User: The target is the acyl-CoA thioester hydrolase YbgC from Dermatophilus congolensis.

Target sequence: MGSQSNKIHESERSSVFYKVYYEDTDCLGMVYYANYFRFLERGRTEYLAERGYAISSLNEAGIVFVVAKVEADFKASARLGDTIEVLSSLTTPSPFKILFHQKICLDGKVLVKALTTLACIEEAGSLRRIPAELRS

Starting binder: GEMNLRITFHFFIDEDGNPVVYVKIRDNDTGETMEFVFDLKEKKIKVISGTDFSFDKKELEKFVKFVLSLFQ

Here is the predicted structure of the unmutated complex.
């Protein structure tokens, strides 16, 4: 039997590009590790917006996503003037949680891999089910 | 070369009911780790464990505070 028990289907993938500016880098022109989390967050925000869940739409629906866990592997760094690509997709390991699968790439080379677990809650703080449109 | 790291943030409520974040930094080349708990109310590191690190505790707190501002 193959790995059927581990079958978590990604729904769709988004791709956004960001240019590295001086403010993102150290004195040697390399991106500070912490700033990669900013690029990752932007990728998640754009993923959701493309699917009708821009921040304003979430607020109107009373939906809040809160970060429960982040794991990030830093393998290489970008430099001032590089254009990096943030690739984002998600899976739904439970009715109340989404798991973002993200990579930051430069010319096909993976610089950062990240897994971010978000819990879906109502503004009152109780768990709520993930919108059906985000499920794979 | 470049530093090969894994950084983990895991949010939870500790035994006293305080919101905290567990942080783990792993050097993927050596397997060496540093682990600590950051108190979200006091905005301070409570516990440090792992091998000897060159990081200053105040610099670690600044790093964590900055990254946490991005999780809102």
């Amino acid at each position: 039997m193959g790995s059927q028990s581990n079958k978590i289907h990604e729904s769709e993938r988004s791709s956004v590009f960001y240019k590295v500016y001086y403010e993102d880098t150290d004195c040697l022109g390399m991106v500070y590790y912490a700033n990669y989390f900013r690029f990752l967050e932007r990728g998640r925000t754009e993923y959701l917006a493309e699917r009708g869940y821009a921040i304003s739409s979430l607020n109107e629906a009373g939906i809040v996503f809160v970060v429960a866990k982040v794991e990030a592997d830093f393998k290489a760094s970008a430099r001032l003037g590089d254009t990096i690509e943030v690739l984002s997709s998600l899976t739904t390991p439970s009715p109340f949680k989404i798991l973002f699968h993200q990579k930051i790439c430069l010319d096909g080379k993976v610089l950062v891999k990240a897994l971010t677990t978000l819990a879906c809650i109502e503004e009152a703080g109780s768990l709520r089910r993930i919108p059906a449109e985000l499920r794979s | 070369g470049e530093m090969n790291l894994r950084i983990t943030f895991h949010f939870f409520i500790d035994e006293d009911g305080n919101p905290v974040v567990y942080v783990k930094i792993r050097d993927n080349d050596t397997g060496e780790t540093m682990e600590f708990v950051f108190d979200l109310k006091e905005k301070k590191i409570k516990v440090i464990s792992g091998t000897d690190f060159s990081f200053d505790k105040k610099e670690l707190e600044k790093f964590v505070k900055f990254v946490l501002s991005l999780f809102q």

Reply: Every structure and every effect on binding here is a computational prediction, not a measurement.

User: What happens if the binder takes methionine 3 to leucine and leucine 5 to isoleucine?

Reply: The pair is predicted to be harmless, and the starting design remains the reference. Both new side chains still rest against the target's Tyr33. Ile5 keeps the backbone hydrogen bond to target Phe74 and adds packing there, without evident benefit.

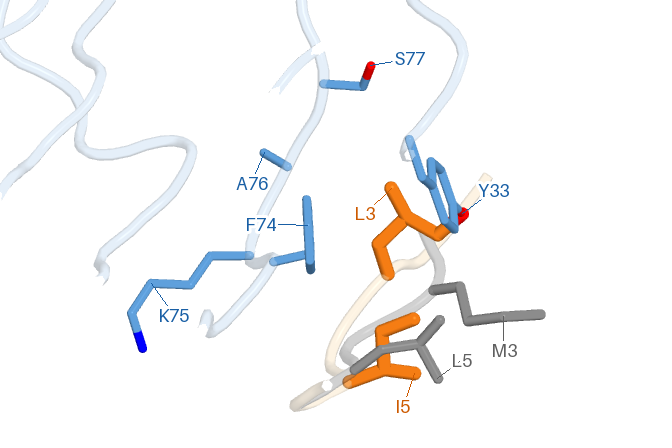
Methionine 3 to leucine and leucine 5 to isoleucine near target Tyr33 and Phe74, with old side chains gray, new ones orange and target residues blue. These views use one predicted model apiece and draw its polar contacts as dashes; some don't hold up in repeat predictions, and the text doesn't count them.

User: What about isoleucine 7 to tryptophan, phenylalanine 63 to tyrosine and valine 67 to aspartate?

Reply: Predicted affinity falls sharply. Trp7 and Tyr63 keep their predecessors' contacts, but Asp67, in the binder's helix, abandons target Ala34 and Phe37. The binder shifts, and its Phe71 leaves target Val67 and Val70. A charge facing this nonpolar patch is a plausible cause.

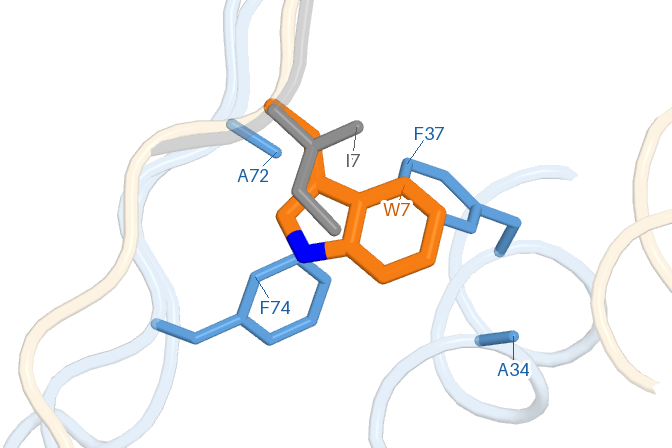
Isoleucine 7 to tryptophan beside target Ala72 and Phe74.

User: And leucine 5 to methionine, phenylalanine 9 to tryptophan and phenylalanine 11 to isoleucine?

Reply: This candidate scores about level with the reference, which stays. Trp9 additionally reaches target Val67, while Ile11 gives up packing against target Val67 and Ala68. All three positions lie in the binder's first strand and keep their backbone hydrogen bonds to the target, which may explain the tolerance.

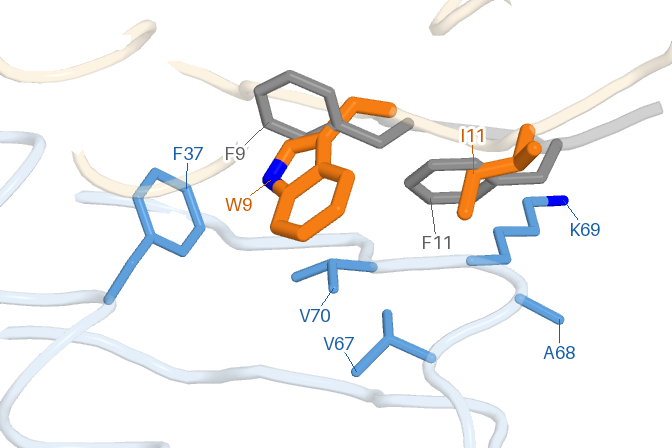
Phenylalanine 9 to tryptophan and phenylalanine 11 to isoleucine near target Phe37, Val67 and Ala68.

User: How do glutamate 2 to arginine and arginine 6 to isoleucine fare?

Reply: Predicted affinity hardly moves, so neither is kept. Binder Arg2 gains a backbone hydrogen bond with target Tyr33. Ile6 loses the salt bridge to target Asp73 but lies against both it and Glu71, so gains and losses may cancel.

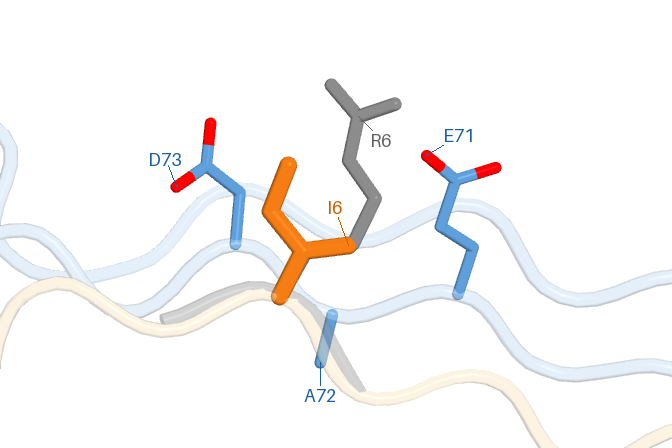
Arginine 6 to isoleucine beside target Glu71 and Asp73.

User: What of glutamate 2 to asparagine, methionine 3 to isoleucine, phenylalanine 9 to leucine and phenylalanine 11 to arginine?

Reply: The set is predicted to be harmless, leaving the reference unchanged. Asn2 finds no lasting partner, Ile3 adds target Phe74 and Ala76, Leu9 preserves the old contacts, and Arg11 hydrogen-bonds to the backbone of target Val67. Meanwhile, the binder's helix loses some contact with target Phe37 and Arg38.

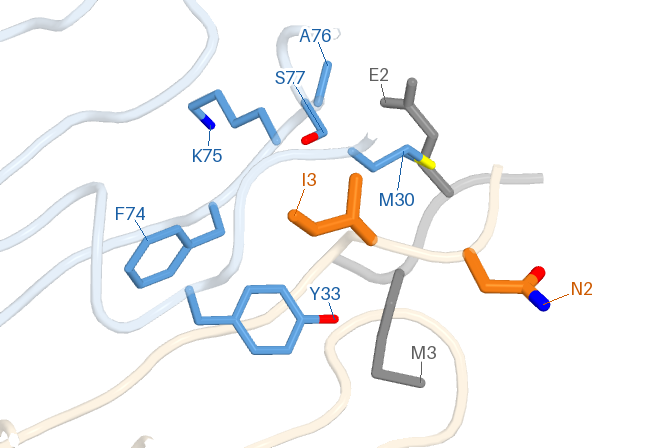
Methionine 3 to isoleucine and glutamate 2 to asparagine near target Tyr33, Phe74 and Ala76.

User: Suppose glutamate 2 to arginine comes with phenylalanine 11 to arginine?

Reply: Predicted affinity rises, and this becomes the reference. Where Glu2 only grazes target Lys75, Arg2 makes a backbone hydrogen bond with target Tyr33. Arg11 holds target Ala68 but releases Val67. Binder Arg6 gains a salt bridge to target Glu71, and binder Ile7 reaches target Tyr33 and Phe37. Each change also appears in a neutral candidate, so neither earns the credit alone.

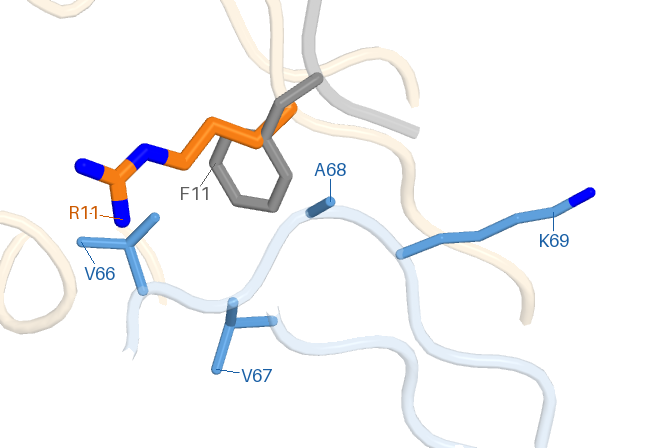
Phenylalanine 11 to arginine beside target Val67 and Ala68.

User: What follows from phenylalanine 9 to methionine, phenylalanine 66 to histidine and serine 69 to arginine?

Reply: This candidate outperforms the reference in silico and replaces it. Met9 still fits against target Phe37 and Val70. Binder position 66 trades target Phe37 and Arg38 for Tyr32, Ala34 and a hydrogen bond to Asn35, while Arg69 has no stable partner. Histidine may suit this partly polar spot because its ring can both pack and hydrogen-bond.

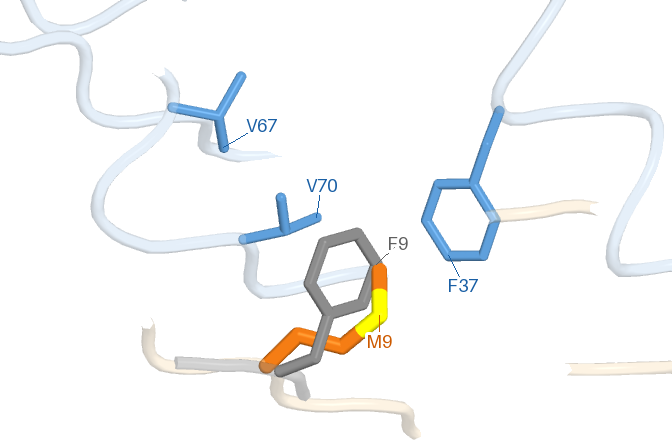
Phenylalanine 9 to methionine beside target Phe37 and Val70.

User: How about leucine 5 to isoleucine, histidine 10 to tyrosine, arginine 11 to alanine and phenylalanine 63 to tyrosine?

Reply: It scores far below the reference. Ile5 keeps its contacts and Tyr10 settles against target Lys69, but Ala11 retains only its backbone bond to target Ala68. Tyr63 loses target Tyr33, and the binder's helix lets go of target Tyr32. Thinner packing in both regions may be responsible.

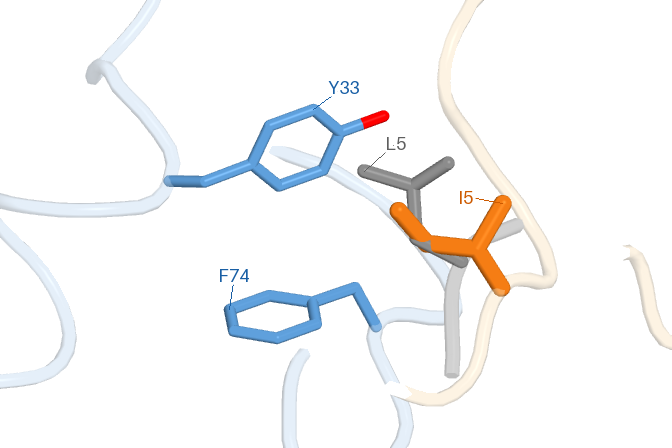
Leucine 5 to isoleucine beside target Tyr33 and Phe74.

User: And arginine 2 to leucine, arginine 6 to histidine, methionine 9 to glutamine and isoleucine 25 to proline?

Reply: Together they are predicted to be very harmful. Leu2 loses target Tyr33, His6 swaps the salt bridges for a hydrogen bond to target Asp73, and the polar Gln9 loses target Phe37. Proline, lacking a backbone amide hydrogen, may also disrupt the binder's second strand.

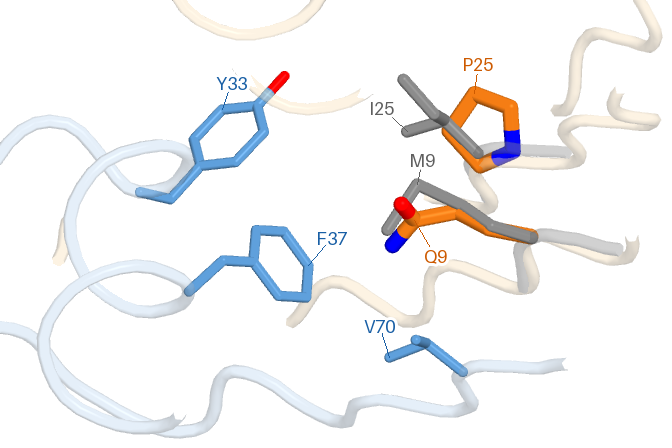
Methionine 9 to glutamine and isoleucine 25 to proline near target Tyr33, Phe37 and Val70.

User: What do isoleucine 7 to tyrosine, isoleucine 25 to tryptophan and histidine 66 to arginine do?

Reply: Predicted affinity falls steeply. Tyr7 loses target Phe37, and Trp25, like isoleucine, only brushes target Tyr33. Arg66 still bonds to target Asn35 but leaves Tyr32 and sits close to target Arg38. Charge repulsion and crowding by the larger rings could both contribute.

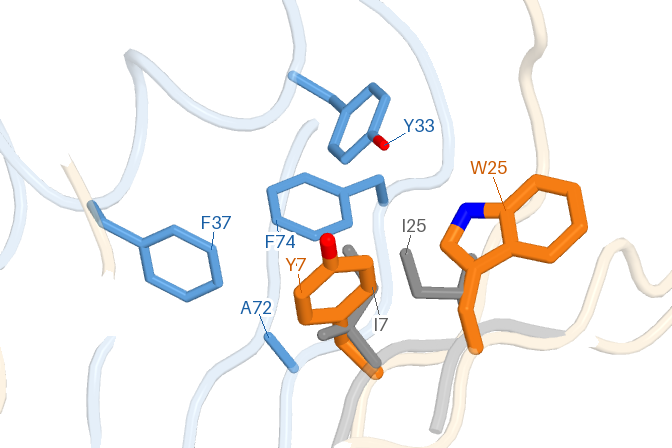
Isoleucine 7 to tyrosine and isoleucine 25 to tryptophan near target Tyr33, Phe37 and Phe74.

User: What about arginine 2 to isoleucine, arginine 11 to valine, phenylalanine 63 to tyrosine and phenylalanine 71 to tryptophan?

Reply: This candidate is inferior by the score. Ile2 makes a backbone bond with target Tyr33, Val11 holds target Ala68, and Trp71 spreads across target Val66 to Ala68. However, the binder repositions: Tyr63 moves from target Tyr33 and Ala34 to Phe37, and binder Ile7 also loses Tyr33. The displacement seems to outweigh the added contacts.

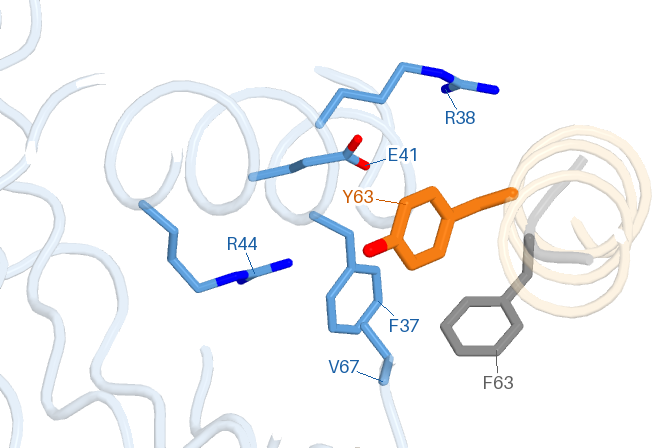
Phenylalanine 63 to tyrosine near target Phe37 and Arg38, with the old binder overlaid on the new pose.

User: And methionine 3 to tryptophan, methionine 9 to glutamate, arginine 11 to phenylalanine and phenylalanine 63 to leucine?

Reply: It underperforms badly in silico. The binder cannot be placed reliably, so there are no new contacts to interpret. In the reference, Met9 lies against target Phe37 and Val70, where burying a charge is probably costly, though the other changes may matter too.

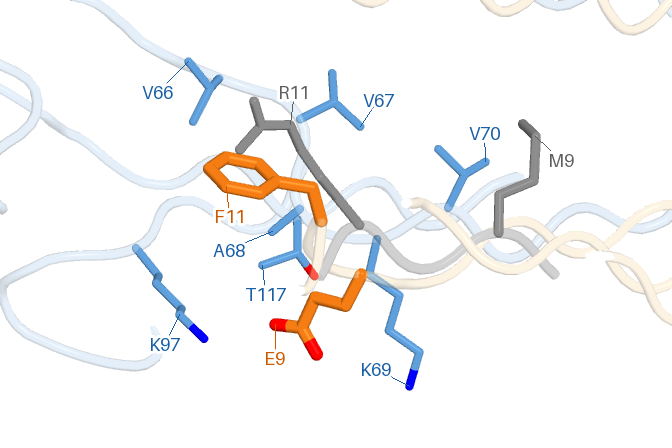
Methionine 9 to glutamate and arginine 11 to phenylalanine near target Val67, Ala68 and Val70, with the candidate overlaid on the reference pose.

User: How do methionine 3 to glycine, asparagine 4 to glutamine, leucine 5 to methionine and lysine 62 to phenylalanine compare?

Reply: Predicted affinity is essentially unchanged, and the reference stands. Gly3 trades packing against target Met30, Ala76 and Ser77 for a backbone bond to Tyr33. Gln4 exchanges a backbone bond with target Phe74 for contact with Lys75. Met5 and Phe62 keep their predecessors' partners.

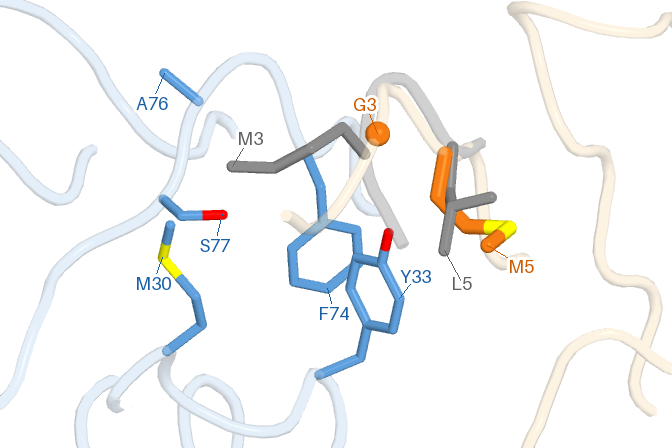
Leucine 5 to methionine and methionine 3 to glycine near target Tyr33, Phe74 and Ala76.

User: What of threonine 8 to valine, histidine 10 to glutamate, lysine 62 to arginine and leucine 70 to valine?

Reply: This candidate scores above the reference, and all four changes carry forward. Strand positions that previously only skim the target now engage it: Val8 meets target Glu71, and Glu10 forms a salt bridge with target Lys69. Arg62 stays on target Tyr32, while binder Val70 keeps target Phe37 and swaps target Glu41 for Val67. Better matching of charges and nonpolar surfaces may explain the gain.

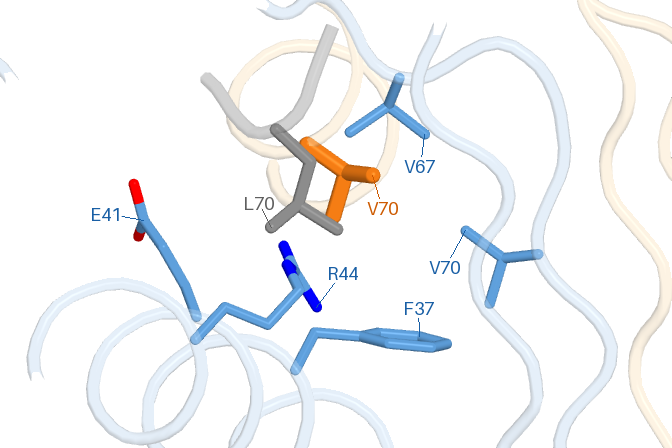
Leucine 70 to valine near target Phe37, Glu41 and Val67.

User: Suppose the changes are asparagine 4 to aspartate, arginine 6 to asparagine, isoleucine 7 to methionine and phenylalanine 63 to tryptophan?

Reply: Predicted affinity falls. Asp4 gains a salt bridge to target Lys75, but Asn6 forfeits those to target Glu71 and Asp73, making just a hydrogen bond to the latter. Met7 trades target Tyr33 for Phe37, and Trp63 loses close contact with target Tyr33 and Ala34. The new charge pair apparently cannot compensate.

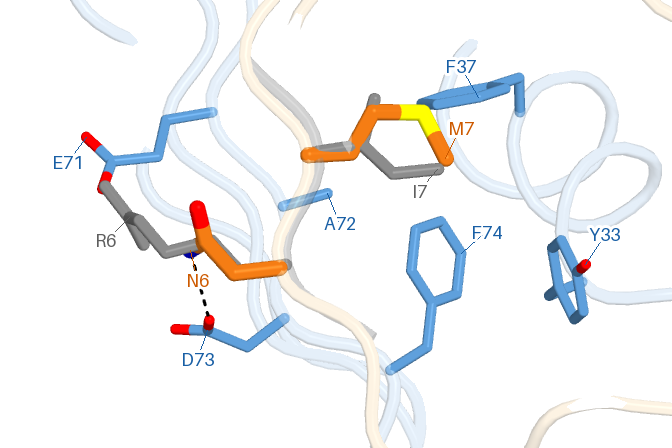
Isoleucine 7 to methionine and arginine 6 to asparagine near target Phe37, Glu71 and Asp73.

User: And glycine 1 to serine, arginine 2 to asparagine, methionine 3 to isoleucine and isoleucine 45 to valine?

Reply: These are predicted to be harmless but are not kept. Ser1, Asn2 and Val45 make no persistent contact with the target, while Ile3 gains target Tyr33 and Phe74 and loses Ser77. The binder's opening loop appears permissive.

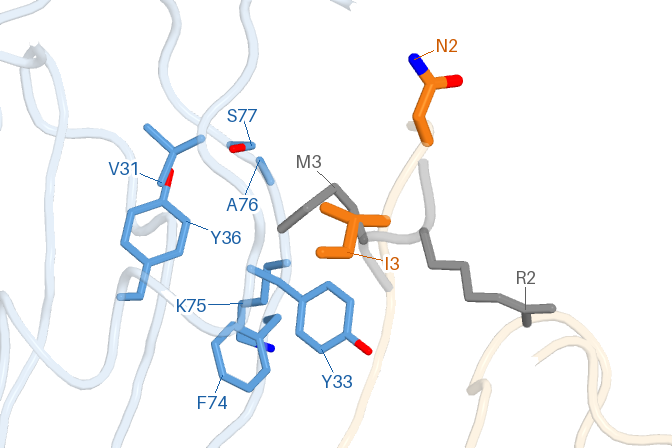
Methionine 3 to isoleucine and arginine 2 to asparagine near target Tyr33, Phe74 and Ala76.

User: What happens with glycine 1 to methionine, arginine 62 to leucine and phenylalanine 71 to methionine?

Reply: The candidate is far inferior by the score. Met1 gains target Met30 and Tyr33, but Leu62 scarcely reaches target Tyr32, and Met71 keeps target Val67 while losing Ala68. The binder's helix may be less well anchored, although these modest differences do not fully explain so large a drop.

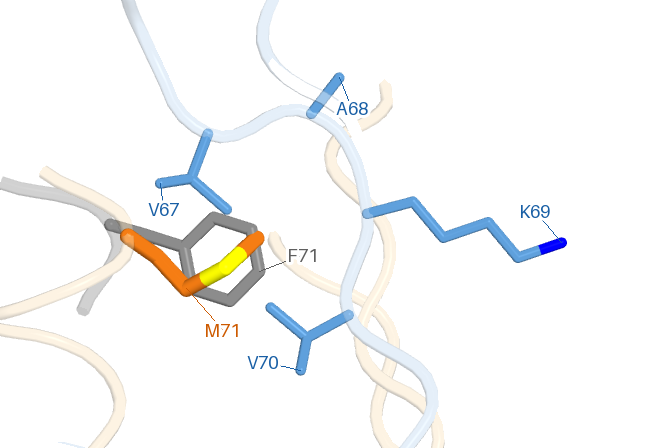
Phenylalanine 71 to methionine beside target Val67 and Ala68.

User: How about valine 8 to tyrosine, arginine 62 to phenylalanine and phenylalanine 63 to tryptophan?

Reply: It scores below the reference. Tyr8 adds target Lys69, but Phe62 moves from target Tyr32 to Ala34, which Trp63 no longer touches. Binder His66 loses packing against target Asn35, and binder Val70 leaves target Phe37, suggesting that the neighboring bulky rings unsettle the helix's fit.

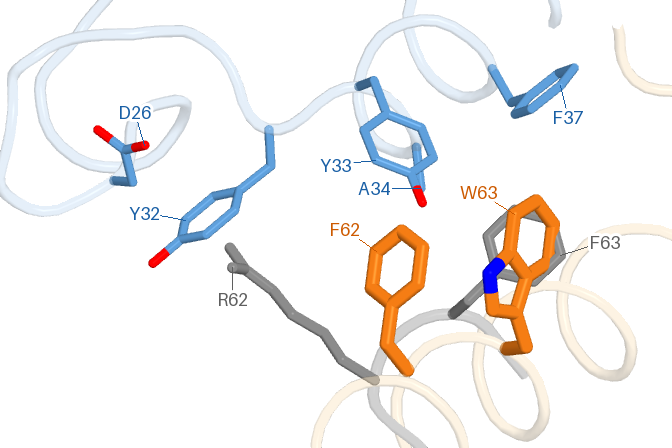
Phenylalanine 63 to tryptophan and arginine 62 to phenylalanine near target Tyr32, Tyr33 and Ala34.

User: Which design is best overall, and what does this target want?

Reply: The current reference is best, scoring far above the start with a confidently predicted interface. It carries forward Arg2, Val8, Met9, Glu10, Arg11, Arg62, His66, Arg69 and Val70.

Final binder: GRMNLRIVMERFIDEDGNPVVYVKIRDNDTGETMEFVFDLKEKKIKVISGTDFSFDKKELERFVKHVLRVFQ

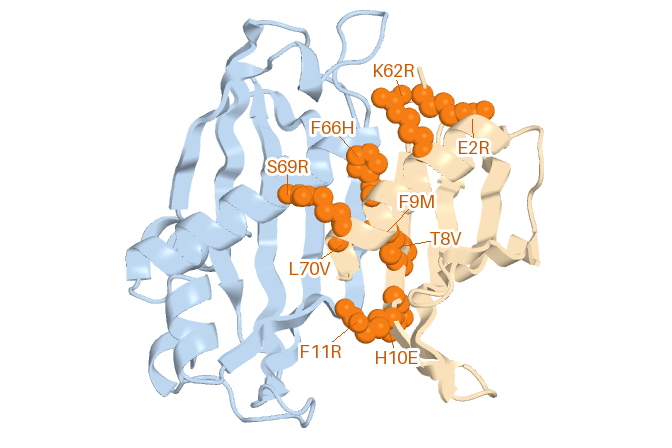
The whole final complex, with the target pale blue, the binder pale orange and side chains that differ from the start as orange spheres.

The predictions favor a binder strand whose positions 5, 7, 9 and 11 pair through the backbone with target Phe74, Ala72, Val70 and Ala68. Nonpolar side chains at binder positions 5, 7 and 9 cover target Tyr33, Phe74, Phe37 and Val70, with isoleucine preferred at 7 and more latitude at 5 and 9. Complementary charges lie alongside: binder Arg6 for target Glu71 and Asp73, and binder Glu10 for target Lys69.

On the binder's helix, they favor a long basic residue at 62 against target Tyr32, phenylalanine at 63 against target Tyr33 and Ala34, and histidine at 66 bonding to target Asn35. An aliphatic residue at 70 and phenylalanine at 71 cover target Phe37, Val67 and Ala68.

They disfavor polar or charged residues at binder position 9, aspartate at 67, arginine at 66, proline in the second strand, and replacing binder Ile7, Phe63 or Phe71. Because the changes come in groups, each of these preferences is an inference about the combinations tried.